# Mutations in a nanobody against an Actinomycetes carrier domain

The nanobody covers a surface of helices and adjoining loops, bearing both nonpolar and acidic side chains, on a carrier domain-containing protein from Actinomycetes. All structures here are predictions, and each binding outcome comes from scoring the modelled interface rather than from measurement.

Target sequence: MEHTTPDADTADLYGRAVATIADSLAKAMQVDAVTITENSRLFDELGLDSTTVLGLLMTIEEELGMEFDTDDLEQHHFETVGSLAALVREQAGEQAGA

Starting nanobody: QVQLVESGGGLVRPGGSLRLSCAASGSISDLLFMGWYRQAPGKQRELVARIYINGSTKYADSVKGRFTISRDNAKNAVYLQMNSLKPEDTAVYYCNAIRVTGGLLNYWGQGTQVTVSS

This is the structural model for those sequences.
């Protein structure tokens, strides 16, 4: 019987990022959020344009209290919902230092 | 592919003004944003100003009220008007842009030196 309580701070940010991204995209594309998963491909499947990407990034910064560093943004970060969520976790968690 | 070319840097006394220009060699119509970063010796590179595709802007607190970013779509260019310059504004200023066209591409200029010294 599994009896673990997940550590809210360490496990929560990736999951929160996935949920924030999925909800934002579902709203923008007028679909149910359940149809957007961490494996959904942002450009190949969902076909995001500049306006949707801008709205997505602004929502992430506002909801998760972070600011994207544009010199760290790379193509592979935008392959899937999960890839973007991993970037959010990395930048929000690792930007405390120099 | 887009190349970014900065111009307008130089030496100016405190209280003076400079206007930086960043010209893009290709279309900027699908750029998510363009902006300016700066890096002083021994410091991390920091955002100065950004202008998004929808026209909204963002400024570092240290430059608000003194610097103005603007965009000229017909000339594929972004400008930074820097007024009331202070010695702490001394840095290399880099033009930056993000293109979104079936993916994401990040572009940087080579940098232009701004020196504010009495």

Numbering is sequential along each chain, not an antibody scheme. Residues belong to the nanobody unless labelled as the target's. Each mutant is made from, and compared with, the best design so far.

## Leu31Phe and Val100Met

With Leu31Phe in CDR1 and Val100Met in CDR3, computed binding goes up. Leu31 has no steady contact, and Phe31 only grazes target Ser50. Met100 keeps valine's contacts with target Phe43 and Val53, reaches target Ser50 and Phe78, and adds backbone hydrogen bonds with that serine. The longer, flexible side chain plausibly fills this nonpolar patch better, although neither mutation is tested alone. Both are carried forward.

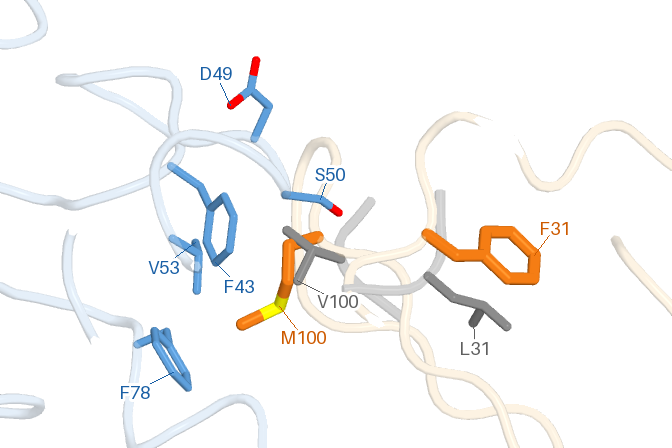
Leu31Phe and Val100Met near target Phe43, Ser50, Val53 and Phe78, with old side chains gray, new ones orange and target residues blue. These views use one predicted model apiece and draw its polar contacts as dashes; the text counts only contacts that most of the models share.

## Met100Thr and Leu104Asp

The CDR3 pair Met100Thr and Leu104Asp is expected to hurt greatly, and the complex cannot be placed reliably. Met100 and Leu104 both lie against target Phe78, with Leu104 also covering target Leu73, Glu74 and Gln75. Short polar or charged replacements probably suit this largely nonpolar region poorly.

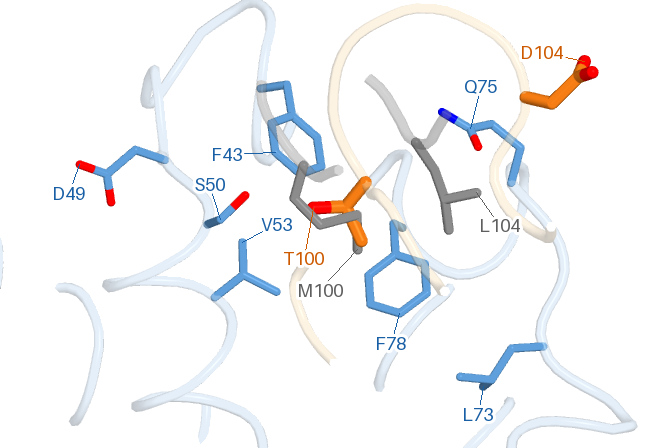
Met100Thr and Leu104Asp near target Phe43, Val53, Leu73 and Phe78.

## Phe33Arg

Phe33Arg in CDR1 is superior by the score and is kept. Phenylalanine rests against target Thr70, whereas arginine hydrogen-bonds to it and forms a salt bridge with target Asp71. Arg50 also gains a salt bridge with target Asp69, and Tyr52 settles against target Thr70. Positive charge appears to suit this acidic stretch.

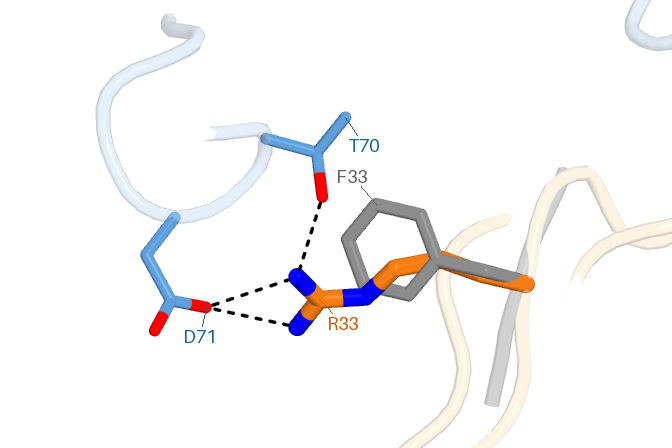
Phe33Arg beside target Thr70 and Asp71.

## Leu32Ile and Asn54Gln

Computed binding falls sharply with Leu32Ile in CDR1 and Asn54Gln in CDR2, leaving no dependable model of the complex. Both original residues touch target Leu54, and Leu32 also meets target Val53 and bonds to target Ser50 through its backbone. Altered branching or added length may spoil the fit against this helix.

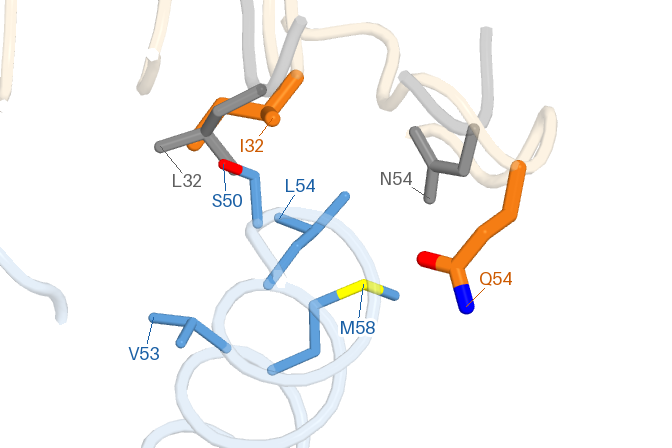
Leu32Ile and Asn54Gln near target Ser50, Val53, Leu54 and Met58.

## Asp30Thr

Asp30Thr in CDR1 is inferior by the score. Both residues make the same backbone hydrogen bond to target Ser50, so the contacts do not explain the loss.

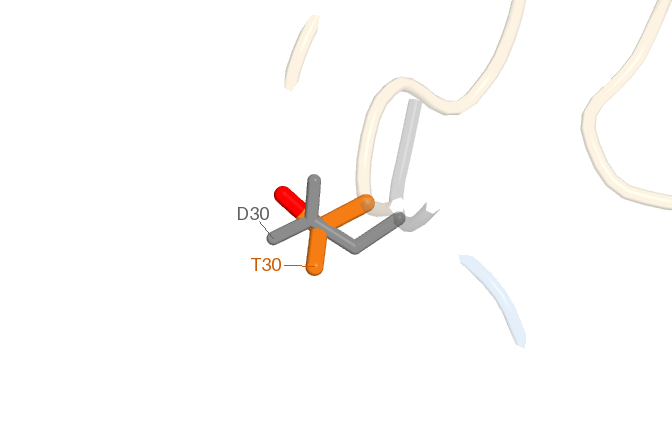
Asp30Thr, with no target residue close enough to be drawn.

## Leu32Val and Met100Gln

Together, Leu32Val and Met100Gln send computed binding far down, and the binding position becomes uncertain. Valine may be too short to replace leucine against target Val53 and Leu54. Glutamine is about as long as methionine but would bring a polar amide toward target Val53 and Phe78. Either could be responsible.

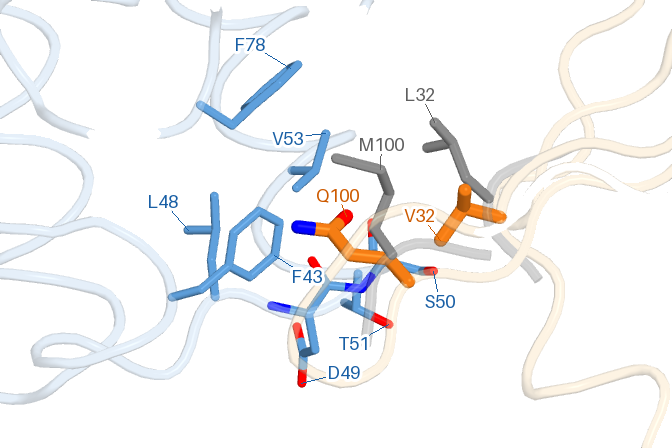
Leu32Val and Met100Gln, laid onto the earlier design's pose, near target Phe43, Ser50, Val53 and Phe78.

## Leu105Trp and Asn106Arg

Leu105Trp and Asn106Arg in CDR3 are expected to help, and both join the best design so far. Neither original residue contacts the target steadily, nor does Trp105. Arg106, however, lies against target Asp71 and hydrogen-bonds to the backbone of target Thr70, Asp71 and Leu73, while Ile98 gains contact with target Thr70. Arginine's reach and hydrogen-bond donors suit backbone carbonyls, though its contribution is not separated from tryptophan's.

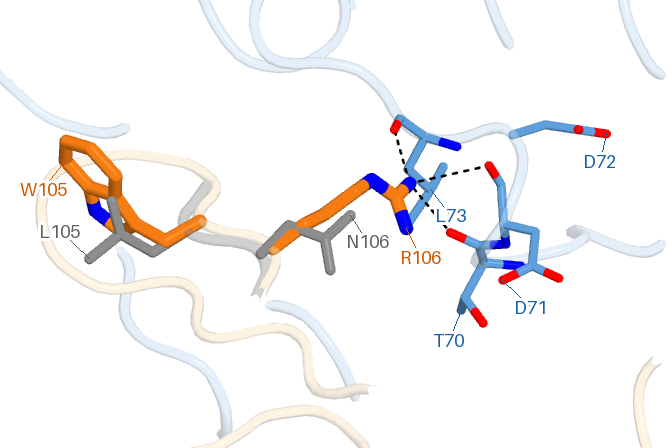
Leu105Trp and Asn106Arg with target Thr70, Asp71, Asp72 and Leu73.

## Arg50Tyr

Arg50Tyr in CDR2 leaves computed binding essentially unchanged and is not adopted. Salt bridges with target Asp69 and Asp71 give way to a faint contact with target Thr70. These bridges seem dispensable, perhaps because Arg33 and Arg106 already engage the acidic stretch.

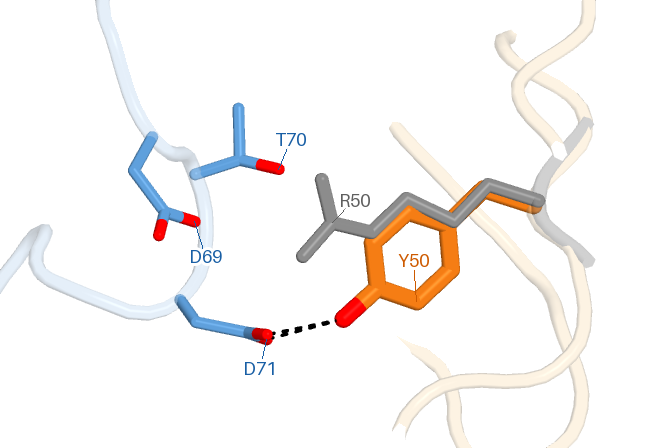
Arg50Tyr beside target Asp69, Thr70 and Asp71.

## Arg33Lys

Computed binding goes down with Arg33Lys. Lysine retains the hydrogen bond to target Thr70 and the salt bridge with target Asp71, and also rests against the threonine. Arg50 gains a hydrogen bond to target Thr70 and Ile53 meets target Ser50, but Arg106 loses its bond to the threonine's backbone. Arginine's broader charged group may organize this network better.

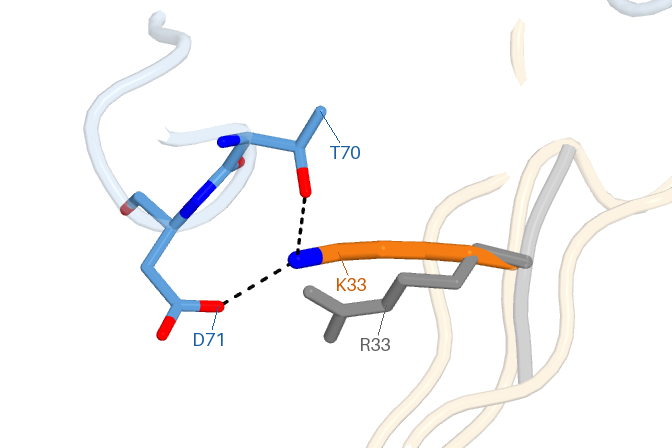
Arg33Lys beside target Thr70 and Asp71.

## Asp30Thr and Gly102Met

Combining Asp30Thr with Gly102Met in CDR3 is expected to hurt. The backbone bond from position 30 to target Ser50 persists. Gly102 skims target Phe43 and Leu48, while methionine skims only the former. New contacts, Ile53 with target Ser50 and Met100 with target Phe43, do not compensate, and Asp30Thr alone could account for the decline.

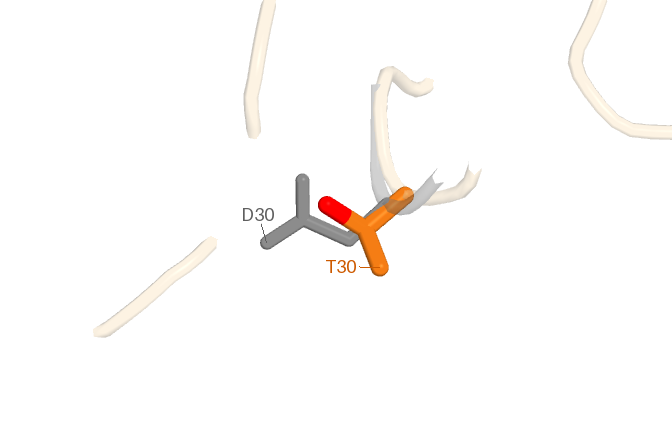
Asp30Thr, with no target residue near enough to appear.

## Ile53Leu and Gly102Met

The mutant with Ile53Leu in CDR2 and Gly102Met is inferior by the score. Ile53 touches target Thr51 and Leu54; leucine keeps the threonine but trades target Leu54 for Ser50. Met102, like glycine, only brushes target Phe43 and Leu48, and Met100 again meets target Phe43. The lost nonpolar contact may matter, but the two effects cannot be separated.

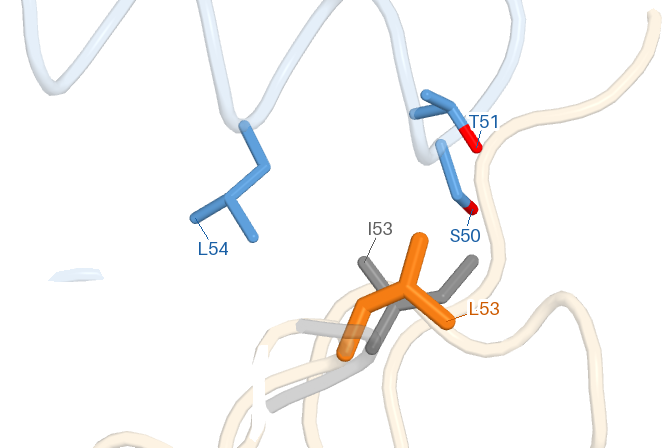
Ile53Leu beside target Ser50, Thr51 and Leu54.

## Thr101Val

Thr101Val in CDR3 makes no appreciable difference to computed binding and is not retained. A marginal contact with target Leu48 disappears, and Met100 gains one with target Phe43. The threonine hydroxyl appears to contribute little.

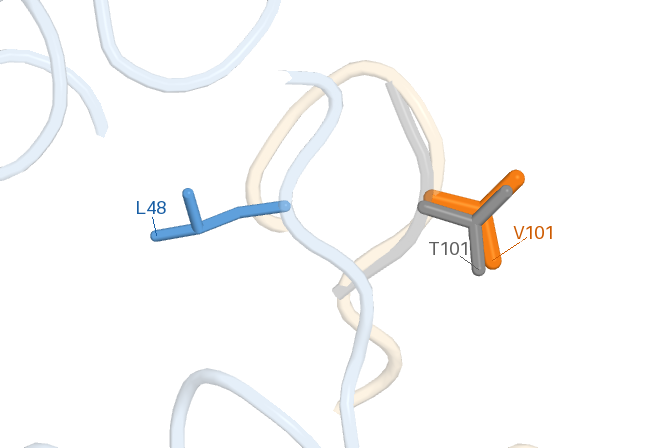
Thr101Val near target Leu48.

## Arg50Tyr and Ser56Asn

Arg50Tyr with Ser56Asn, both in CDR2, scores about level with the best design so far, which stands. Tyrosine again gives up the salt bridges with target Asp69 and Asp71, and framework Tyr37 no longer rests against the latter. Neither residue at position 56 steadily touches the target, consistent with its tolerating the change.

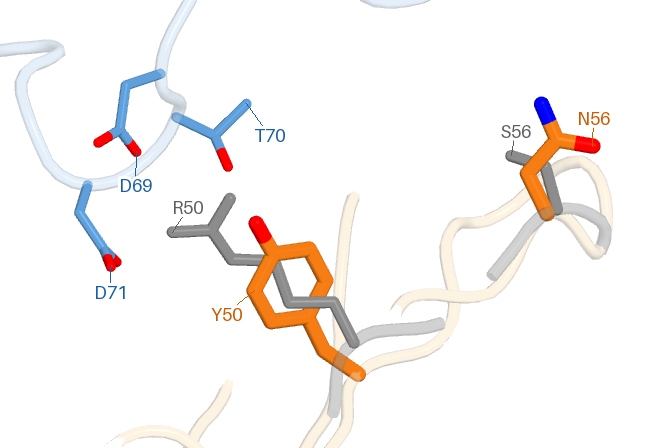
Arg50Tyr and Ser56Asn with target Asp69, Thr70 and Asp71.

## Asp30Thr and Arg50Tyr

Pairing Asp30Thr with Arg50Tyr lowers computed binding. Thr30 keeps the backbone bond to target Ser50, and Tyr50 replaces the salt bridges with a hydrogen bond to target Asp71. Ile53 gains contact with target Ser50, while Tyr37 loses its packing against target Asp71. The single mutants point to Asp30Thr as the likelier cause.

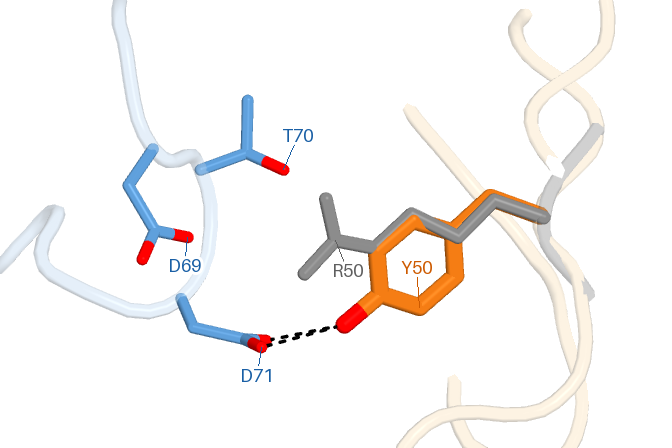
Arg50Tyr near target Asp69, Thr70 and Asp71.

## Leu104Phe

Computed binding holds roughly steady with Leu104Phe, and leucine stays. The ring still covers target Leu73, Glu74 and Gln75, but contact with target Phe78 and the backbone bond to target Gln75 are lost. Ile98 and Arg106 also disengage from target Thr70. The site seems to accept a larger nonpolar group without rewarding it.

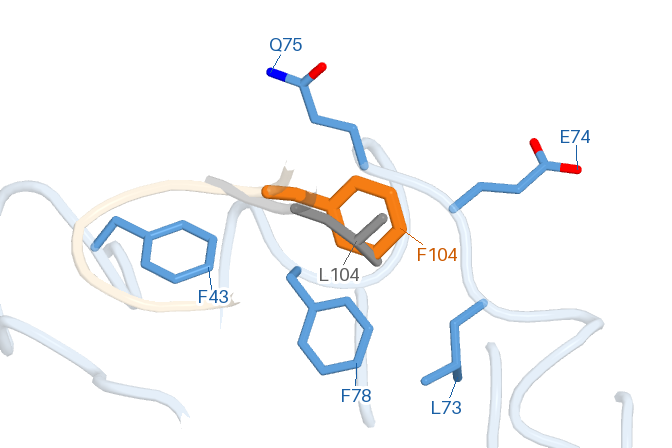
Leu104Phe among target Phe43, Leu73, Glu74, Gln75 and Phe78.

## Leu32Lys

Leu32Lys is expected to hurt severely, with no trustworthy bound arrangement emerging. Leucine sits against target Ser50 and Leu54 and bonds to the serine through its backbone. Lysine would put a charge against this uncharged helix face, which probably needs a well-fitted nonpolar partner.

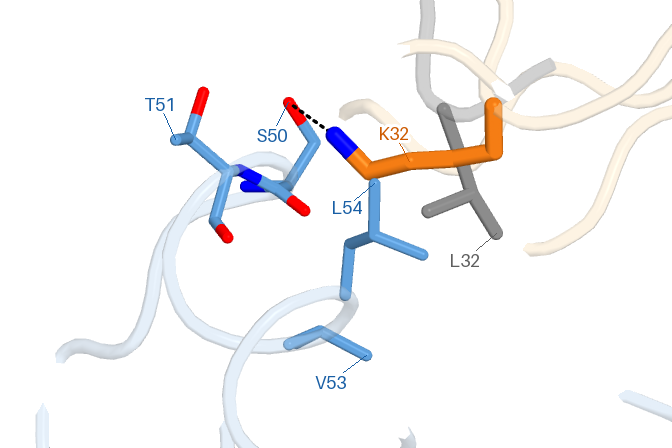
Leu32Lys near target Ser50, Thr51, Val53 and Leu54.

## Ile53Pro and Arg99Tyr

Ile53Pro with Arg99Tyr in CDR3 is far inferior by the score. Proline keeps contact with target Leu54 but loses target Thr51, and either residue at position 99 only grazes target Ser50. Tyr52 loses its hydrogen bond to target Thr70, although Lys58 gains a salt bridge with target Glu67 and Met100 meets target Phe43. Proline may distort CDR2, but a cost from Tyr99 cannot be excluded.

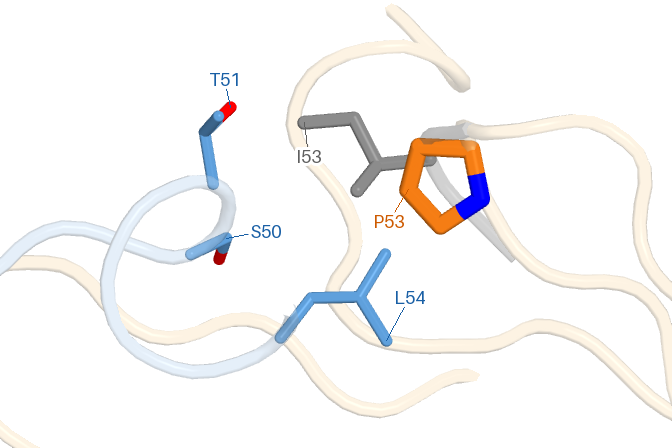
Ile53Pro beside target Ser50, Thr51 and Leu54.

## Asp30Ile and Gly103Pro

Computed binding drops steeply with Asp30Ile and the CDR3 mutation Gly103Pro. Ile30 preserves its backbone bond to target Ser50, but Leu32 loses its own. Glycine lightly touches target Phe43 and Gln75, and proline only the latter. Losing the aspartate, stiffening CDR3, or both may be responsible.

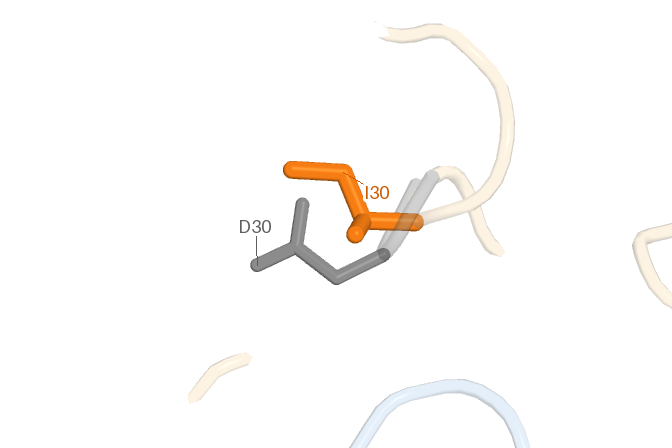
Asp30Ile, with no target residue within drawing distance.

## Asn54Thr and Gly102Thr

Asn54Thr and Gly102Thr together are expected to hurt considerably. Thr54 still meets target Leu54, while Thr102 keeps glycine's faint contact with target Phe43 but not with target Leu48. Met100 gains target Phe43, yet Tyr52 loses both its packing and its hydrogen bond with target Thr70. Asparagine and glycine readily form turns, so branched replacements may reshape either loop.

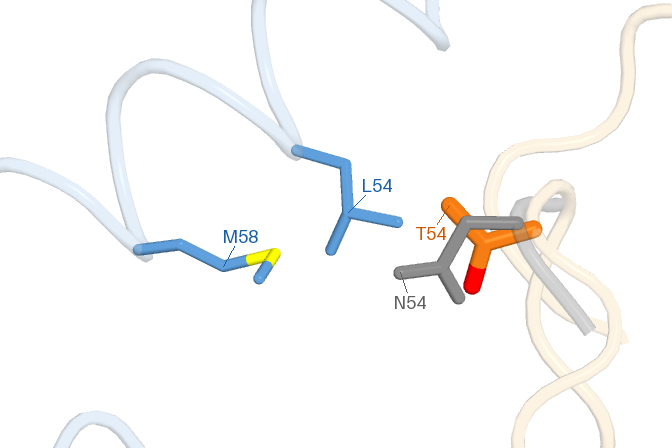
Asn54Thr near target Leu54 and Met58.

## The overall best design

The best design carries Leu31Phe, Phe33Arg, Val100Met, Leu105Trp and Asn106Arg. Its computed binding is far superior to that of the starting nanobody, and its interface is predicted with confidence.

Final sequence: QVQLVESGGGLVRPGGSLRLSCAASGSISDFLRMGWYRQAPGKQRELVARIYINGSTKYADSVKGRFTISRDNAKNAVYLQMNSLKPEDTAVYYCNAIRMTGGLWRYWGQGTQVTVSS

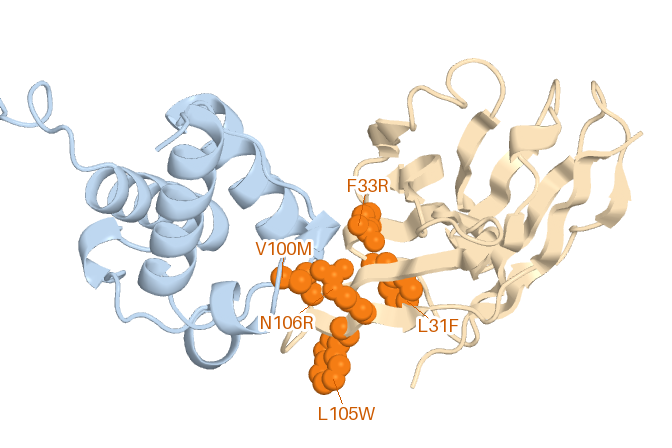
The final complex, with the target pale blue, the nanobody pale orange and side chains that differ from the start as orange spheres.

## What this target wants from a binder

The predictions favor nonpolar side chains over the target's hydrophobic patch: Leu32 and Ile53 against target Leu54, Met100 against target Val53 and Phe78, and leucine or phenylalanine at 104 against target Leu73. The backbones of residues 30, 32 and 100 anchor to target Ser50.

Around target Thr70 and Asp71, the predictions favor arginine at 33, over both phenylalanine and lysine, and Arg106, tested only alongside Trp105. Tyr37, Tyr52 and Ile98 complete this region. Positions 50, 56 and 101 tolerate the replacements tried.

The models disfavor lysine at 32 and replacing Asp30, although the aspartate's role is unexplained. On the weaker evidence of paired mutations, they also argue against isoleucine or valine at 32, polar residues at 100 or 104, and changes to Ile53, Asn54, Gly102 or Gly103.